# Reshaping a minibinder against a Penicillium HPt domain

A tryptophan sits near the end of a helix in this target, an HPt domain-containing protein from Penicillium. Its broad indole ring belongs to a mostly helical site lined with tyrosines, leucines and a few charged side chains. A 92-residue minibinder was edited against that site, with each round of swaps made on the best design so far, called the template. Every structure and outcome here came from a computer model, and none was tested in the lab.

Target sequence: MANEQFESRIKRNFDIVIFSQLLGTDHEENRLNSYLTLYAHISNASQAIDEMKGALCNNDICQLRSLCDDLRHTSKALGMYRISESCEDILIKSTKMDQKNTLRDNEGDAGGLHIDVALAGLEANLASVRATVDTFYAEIWLNSQWDLGD

Starting binder: SKKSEIYENHADFLVSLASSILSSDLSDSAILSESYPAMEYIKEILRELEKEGISSSELKNALRFLVMAVLEKLKDKKDKKEFKKVAKIYLN

A model of the two together, with the target as the first chain:
Amino acid sequence: MANEQFESRIKRNFDIVIFSQLLGTDHEENRLNSYLTLYAHISNASQAIDEMKGALCNNDICQLRSLCDDLRHTSKALGMYRISESCEDILIKSTKMDQKNTLRDNEGDAGGLHIDVALAGLEANLASVRATVDTFYAEIWLNSQWDLGD
Amino acid sequence: SKKSEIYENHADFLVSLASSILSSDLSDSAILSESYPAMEYIKEILRELEKEGISSSELKNALRFLVMAVLEKLKDKKDKKEFKKVAKIYLN
Repeated sequence: MANEQFESRIKRNFDIVIFSQLLGTDHEENRLNSYLTLYAHISNASQAIDEMKGALCNNDICQLRSLCDDLRHTSKALGMYRISESCEDILIKSTKMDQKNTLRDNEGDAGGLHIDVALAGLEANLASVRATVDTFYAEIWLNSQWDLGD
Repeated sequence: SKKSEIYENHADFLVSLASSILSSDLSDSAILSESYPAMEYIKEILRELEKEGISSSELKNALRFLVMAVLEKLKDKKDKKEFKKVAKIYLN
């Protein structure tokens, strides 16, 4: 039950080959290095999304695209393909907005709404990754709780 | 939300402390003198959240991560055994 459900949840959020390689960086059965790497990225992604929302509100297309492209690359490197795909979608949509020389002002209900929806999708994908990571490491460390006592 | 942001800050604190412990060559005494107060503080936060019916898996995992990092870095077997006993109380 747990292994099949966890594998299914992992595959929904991660390229399983890349995720397995990340786990291979751990020297101990406690998975300290992989957790720290994933935690740091999730924290950075959350901040980047907040800054992208701010950039969108300020009609700062360059900042929005810069943040989004950075997040796309780093997420892809960690196998978070749905986050990377969400970022790519935002980059495509922001290109159309830039070409029309509007991001949120006069045409914001059409163009800005599309980017707002894409940002919400990105947030949902990050929340799914966070939940999957939390569950995965909780299971690892709870299963070793008896090992803490010896 | 502001409550979510507060819990994230506490988890960030624990993960930062654990990372510092993992990357440094501290004595067992130094590791424990920083770790025990942090664990006590966070356990109180978790207790307050539980009274409000709020569960934070992220904060609990950050606490677990700190415990595992301390166990990795403690050098003296006696210190490890004692820390394991105390950590079980905090991790329940």

At the start, the binder's first helix laid D12 and V15 against target Y39, S19 against L36, and L22 against L32. Its third helix brought N61, F65 and M68 to that tryptophan, target W141. From the fourth helix, K84 reached L148 in the target's tail.

## Round 1: F65I/K84W

With F65I/K84W, the binder was predicted to bind much more weakly. F65 had rested among target L32, Y35, L36 and W141, while K84 lay against L148. Both replacements were hydrophobic, like those surroundings, yet the model could not place the variant reliably. Branched isoleucine or bulky tryptophan may have been the wrong shape, but the pair could not be separated. The starting design remained the template.

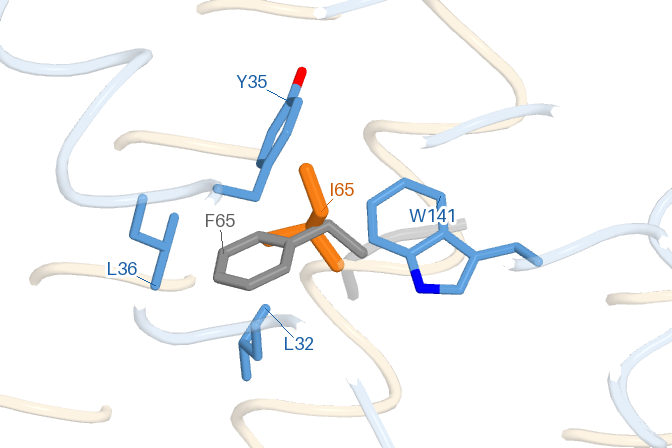
F65I beside target L32, Y35, L36 and W141, with the old side chain in gray, the new one in orange and target residues in blue. In every panel, a dashed line is a polar contact in that particular model; the description keeps to bonds found in a majority of the models.

## Round 2: E8R/S56T

E8R/S56T was predicted to bind more tightly and became the template. In the first helix, E8 had only grazed target Y39, whereas R8 lay against R130. Two positive charges made an unlikely pair, although arginines can stack their flat ends, especially with an acid nearby. Position 56, in the third helix, had no lasting target contact as either serine or threonine. Binder N61 also gained a hydrogen bond to target D134. The new contacts may have helped, but neither swap was tested alone.

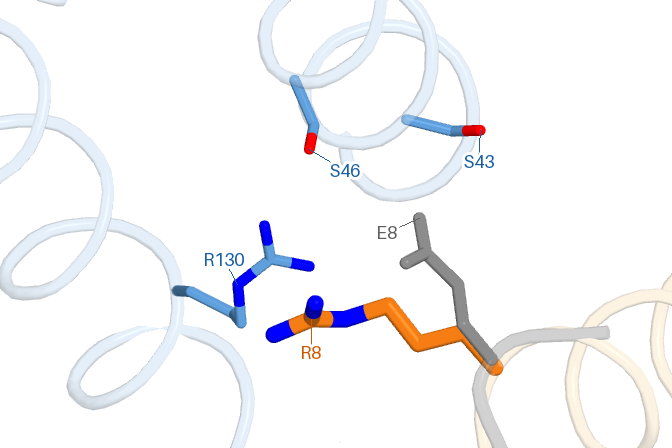
E8R near target S43, S46 and R130.

## Round 3: M68F

By the model, M68F made binding far less likely. In this template, M68 only brushed target N30, L32 and S144, and with phenylalanine no dependable complex emerged. Methionine can bend around its neighbors, so a rigid ring may have been harder to accommodate. Light contact did not necessarily mean spare room. The swap was dropped.

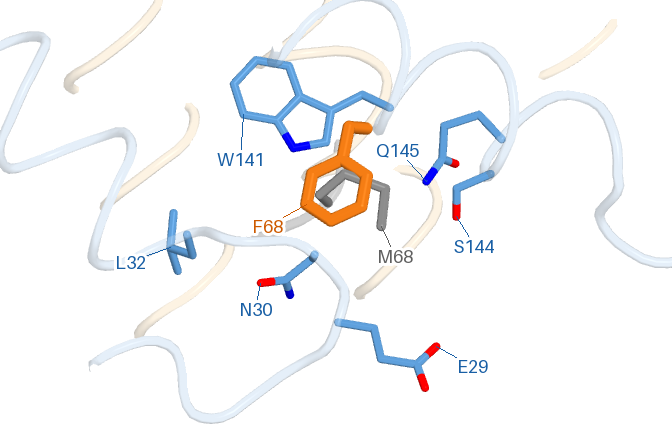
M68F near target N30, L32, W141 and S144.

## Round 4: E58R

Reversing a third-helix charge with E58R gave much weaker predicted binding. E58 had leaned on target R130 and formed a salt bridge with it, and R58 replaced that attraction with a like charge. Binder R8 also lost its packing against R130, and S57 its hydrogen bond to target D134. The glutamate probably steadied this whole polar patch, perhaps including the arginine pair from round 2. E58 stayed.

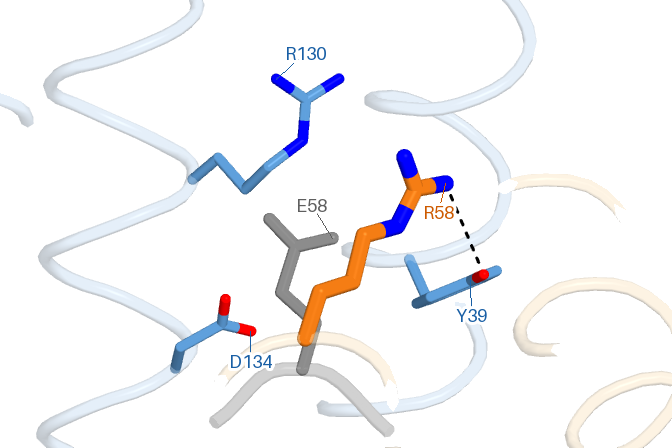
E58R with target Y39, R130 and D134.

## Round 5: R64Y/M68Y/E72M

The triple swap R64Y/M68Y/E72M was much less likely to bind, by the model, and was set aside. Along the third helix, R64 had lain on target W141, M68 had skimmed the surface around N30 and L32, and E72 had touched L32. The variant had no trustworthy placement. A ring at 68 echoed round 3, though losing arginine's flexible reach over the indole, or the change at 72, could also have mattered.

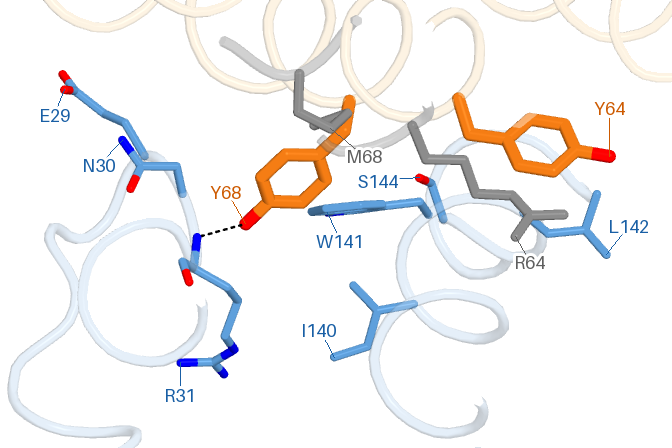
M68Y and R64Y near target N30, W141, L142 and S144.

## Round 6: F65W/E72T

Predicted binding fell steeply with F65W/E72T. F65 had been in contact with target L32, Y35, L36 and W141, and E72 with L32, but the model found no convincing arrangement after the swaps. Tryptophan may have crowded that cluster, while the shorter threonine may have offered L32 less surface. The template was unchanged.

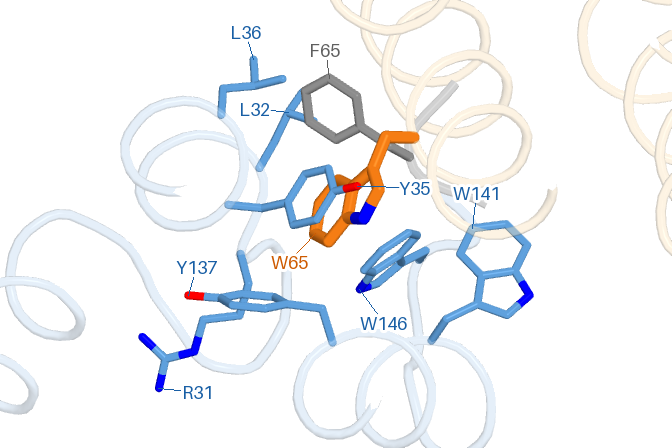
F65W among target L32, Y35, L36, Y137 and W141.

## Round 7: R8Q/A11F

R8Q/A11F, both in the first helix, was predicted to bind far more weakly. Locally, each looked reasonable: Q8 exchanged like-charge packing for a hydrogen bond to target R130, and F11 pressed on Y39, which A11 had scarcely reached.

The costs appeared elsewhere. Binder D12 lost its backbone hydrogen bond to Y39, S57 lost its bond to D134, and E58 stopped packing on R130 and sat near the similarly charged D134. The new contacts seem to have come at the expense of the existing network, and neither swap was kept.

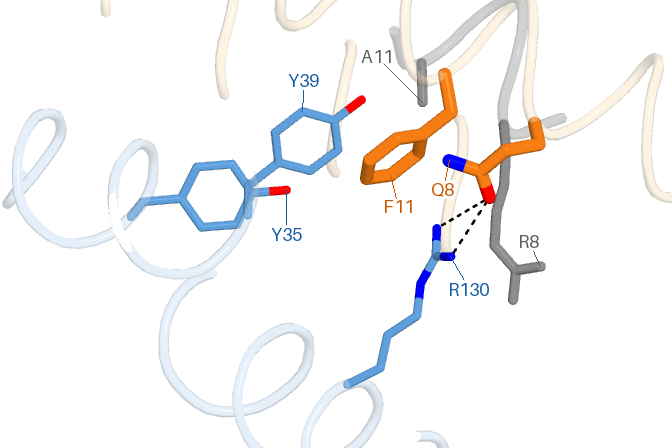
R8Q and A11F with target Y35, Y39 and R130.

## Round 8: D12V/K84Y

The model rated D12V/K84Y much less likely to bind. D12 had hydrogen-bonded to target Y39 through both its side chain and the backbone, whereas V12 merely grazed L36. Y84 kept the lysine's contact with target L148 and added W141.

The binder also shifted on the target. Its V15 moved from Y39 to L32 and Y35, and R8 left R130. Valine has no polar side-chain group, so a plausible reading is that the first helix lost an anchor, although Y84 may have contributed to the move. Both swaps were discarded.

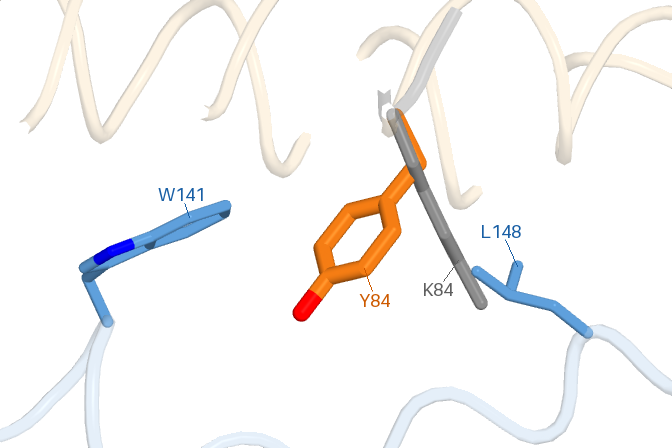
K84Y with target W141 and L148, the old binder laid onto the new pose.

## Round 9: A87E

A87E alone was predicted to weaken binding greatly. A87, in the fourth helix, had no steady contact with the target, yet the glutamate variant could not be positioned with confidence. The contacts did not explain this. A longer, charged side chain might have disturbed the binder's own packing or the approach of the target's tail. Alanine was retained.

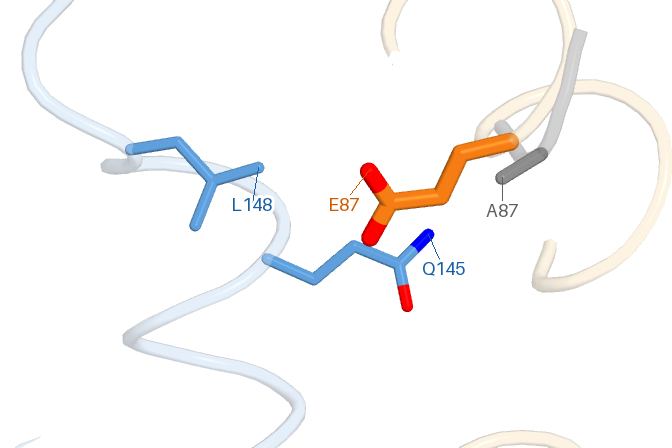
A87E near target Q145 and L148, the variant laid onto the earlier design's pose.

## Round 10: D12V/S57K/K84W

Combining D12V/S57K/K84W left the binder far less likely to bind, by the model. The swaps replaced the partners of three target residues: D12 had bonded to Y39, S57 had bonded to D134, and K84 had rested on L148. Lysine could in principle have paired with D134, but no reliable complex formed to show it. With so much altered, no single cause stood out, and the template held.

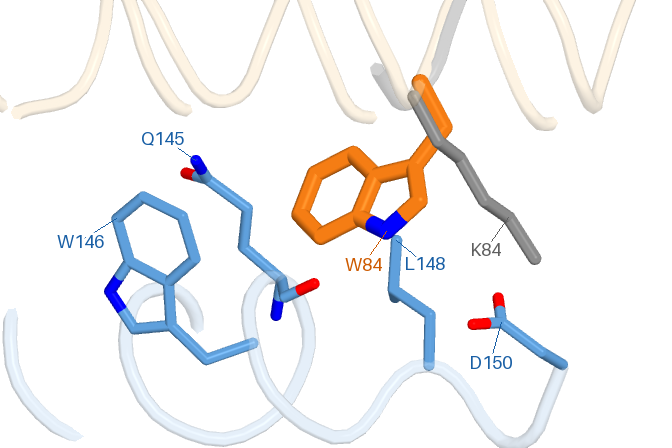
K84W near target Q145, W146, L148 and D150, the variant laid onto the earlier design's pose.

## Round 11: N61W

For N61W, the prediction was much weaker binding. In the third helix, N61 had hydrogen-bonded to both the backbone and side chain of target D134 while fitting against A138. Tryptophan left the binder's placement uncertain. It probably could neither reproduce the small amide's bonds nor fit so close to the target helix. N61 stayed.

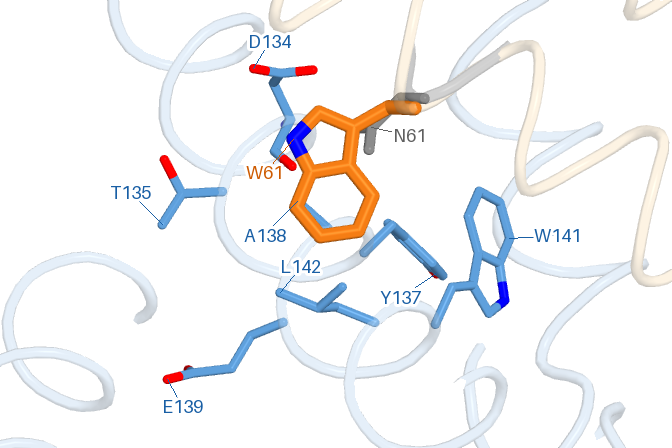
N61W near target D134, Y137, A138 and W141, the variant laid onto the earlier design's pose.

## Round 12: L22I

L22I was predicted to bind about as tightly as the template. Leucine and isoleucine both packed against target L32 from the first helix, suggesting that this contact tolerated either branching pattern. With nothing gained, leucine was kept.

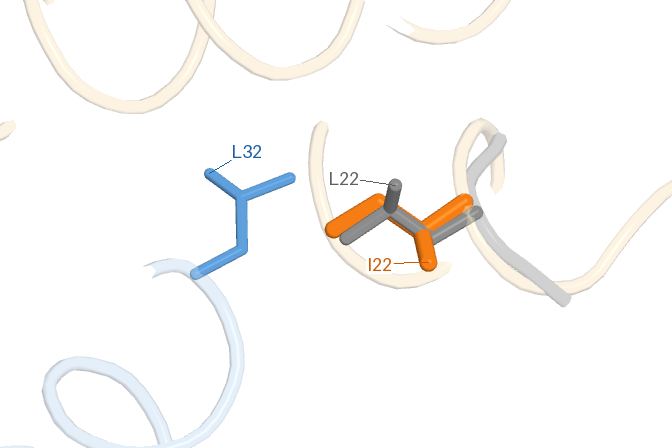
L22I beside target L32.

## Round 13: D12V/F65L/A87E

A large drop in predicted binding followed D12V/F65L/A87E. The template's D12 had bonded to target Y39, F65 had sat in the cluster around Y35 and W141, and A87 had made no regular contact. The variant yielded no credible complex and was dropped. Because A87E had been enough to do that by itself, this round said little about leucine at 65.

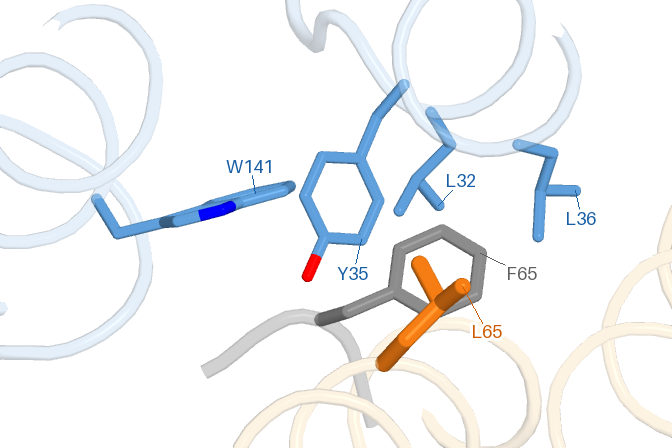
F65L among target L32, Y35, L36 and W141.

## Round 14: F65S

By the model, F65S made the binder more likely to bind, and it became the template. Phenylalanine had touched target L32, Y35, L36 and W141, while serine touched only Y35. Binder E72 also let go of L32. In return, V15 and N61 gained packing on Y35, and E58 gained a backbone hydrogen bond to target D134.

Removing the ring may have let the neighboring residues settle around Y35. The earlier replacements at 65 had all been larger than serine, and all came with other swaps. This isolated change suggested that a well-connected hydrophobic residue could still be in the way.

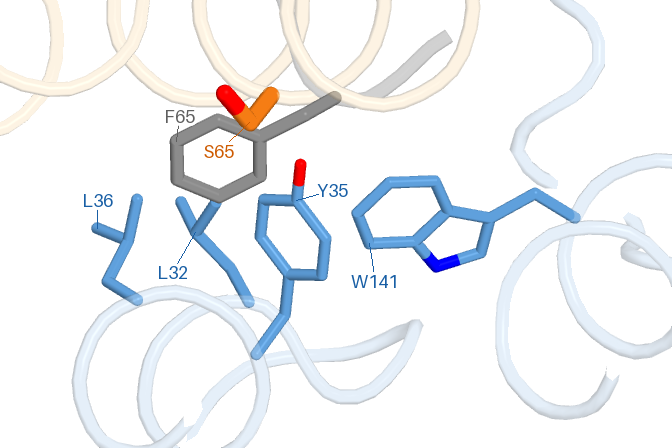
F65S with target L32, Y35, L36 and W141.

## Round 15: E5K/S19I/M68L

E5K/S19I/M68L was predicted to bind more tightly and was carried forward. In the first helix, E5 had made no steady contact, while K5 just reached the oppositely charged target D50. S19 had by now only brushed target L36, and I19 packed against it, a natural hydrophobic match.

M68 had spread across target N30, L32, W141 and W146 in this template, and L68 kept just L32 and W141. Binder V15 lost its packing on Y35, and K88 lost a salt bridge to target D150. A better hydrophobic fit may have outweighed those losses, but no swap could be credited individually.

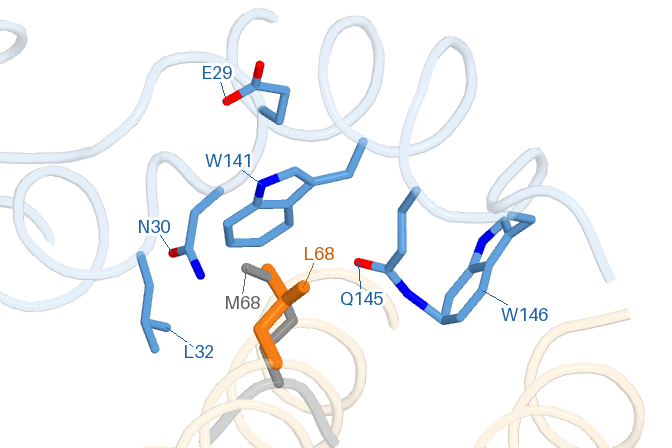
M68L near target N30, L32, W141 and W146.

## What this target wants

The best design came from round 15 and carried E5K/E8R/S19I/S56T/F65S/M68L. It was predicted to bind much more tightly than the starting binder, with a confidently modelled interface.

Final binder: SKKSKIYRNHADFLVSLAISILSSDLSDSAILSESYPAMEYIKEILRELEKEGISTSELKNALRSLVLAVLEKLKDKKDKKEFKKVAKIYLN

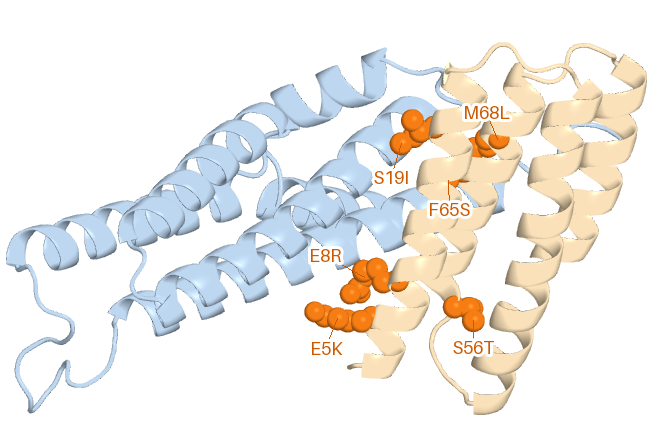
The final complex, with the target in pale blue, the binder in pale orange and side chains that differ from the start as orange spheres.

The predictions favored a precise polar network. Binder D12 hydrogen-bonded to target Y39, flanked by A11 and V15. An acidic E58 paired with target R130, with R8 alongside, while the compact, polar S57 and N61 bonded to D134. Single swaps gave the clearest support for keeping E58 and N61.

Around the target's hydrophobic residues, the predictions favored moderate size: isoleucine at binder position 19 against L36, leucine or isoleucine at 22 against L32, leucine at 68 against L32 and W141, and a small serine at 65 beside Y35. Binder R64, V67 and L91 covered target W146, with R64 also on W141, and K84 rested on L148.

The changes to avoid, by the model, were a positive charge at 58, tryptophan at 61, an aromatic ring at 68 and glutamate at 87. Valine at 12 and aromatics at 84 also fared poorly, though only ever in combination. Overall, the predictions favored side chains that left room for the target's own rings and preserved the polar contacts around them.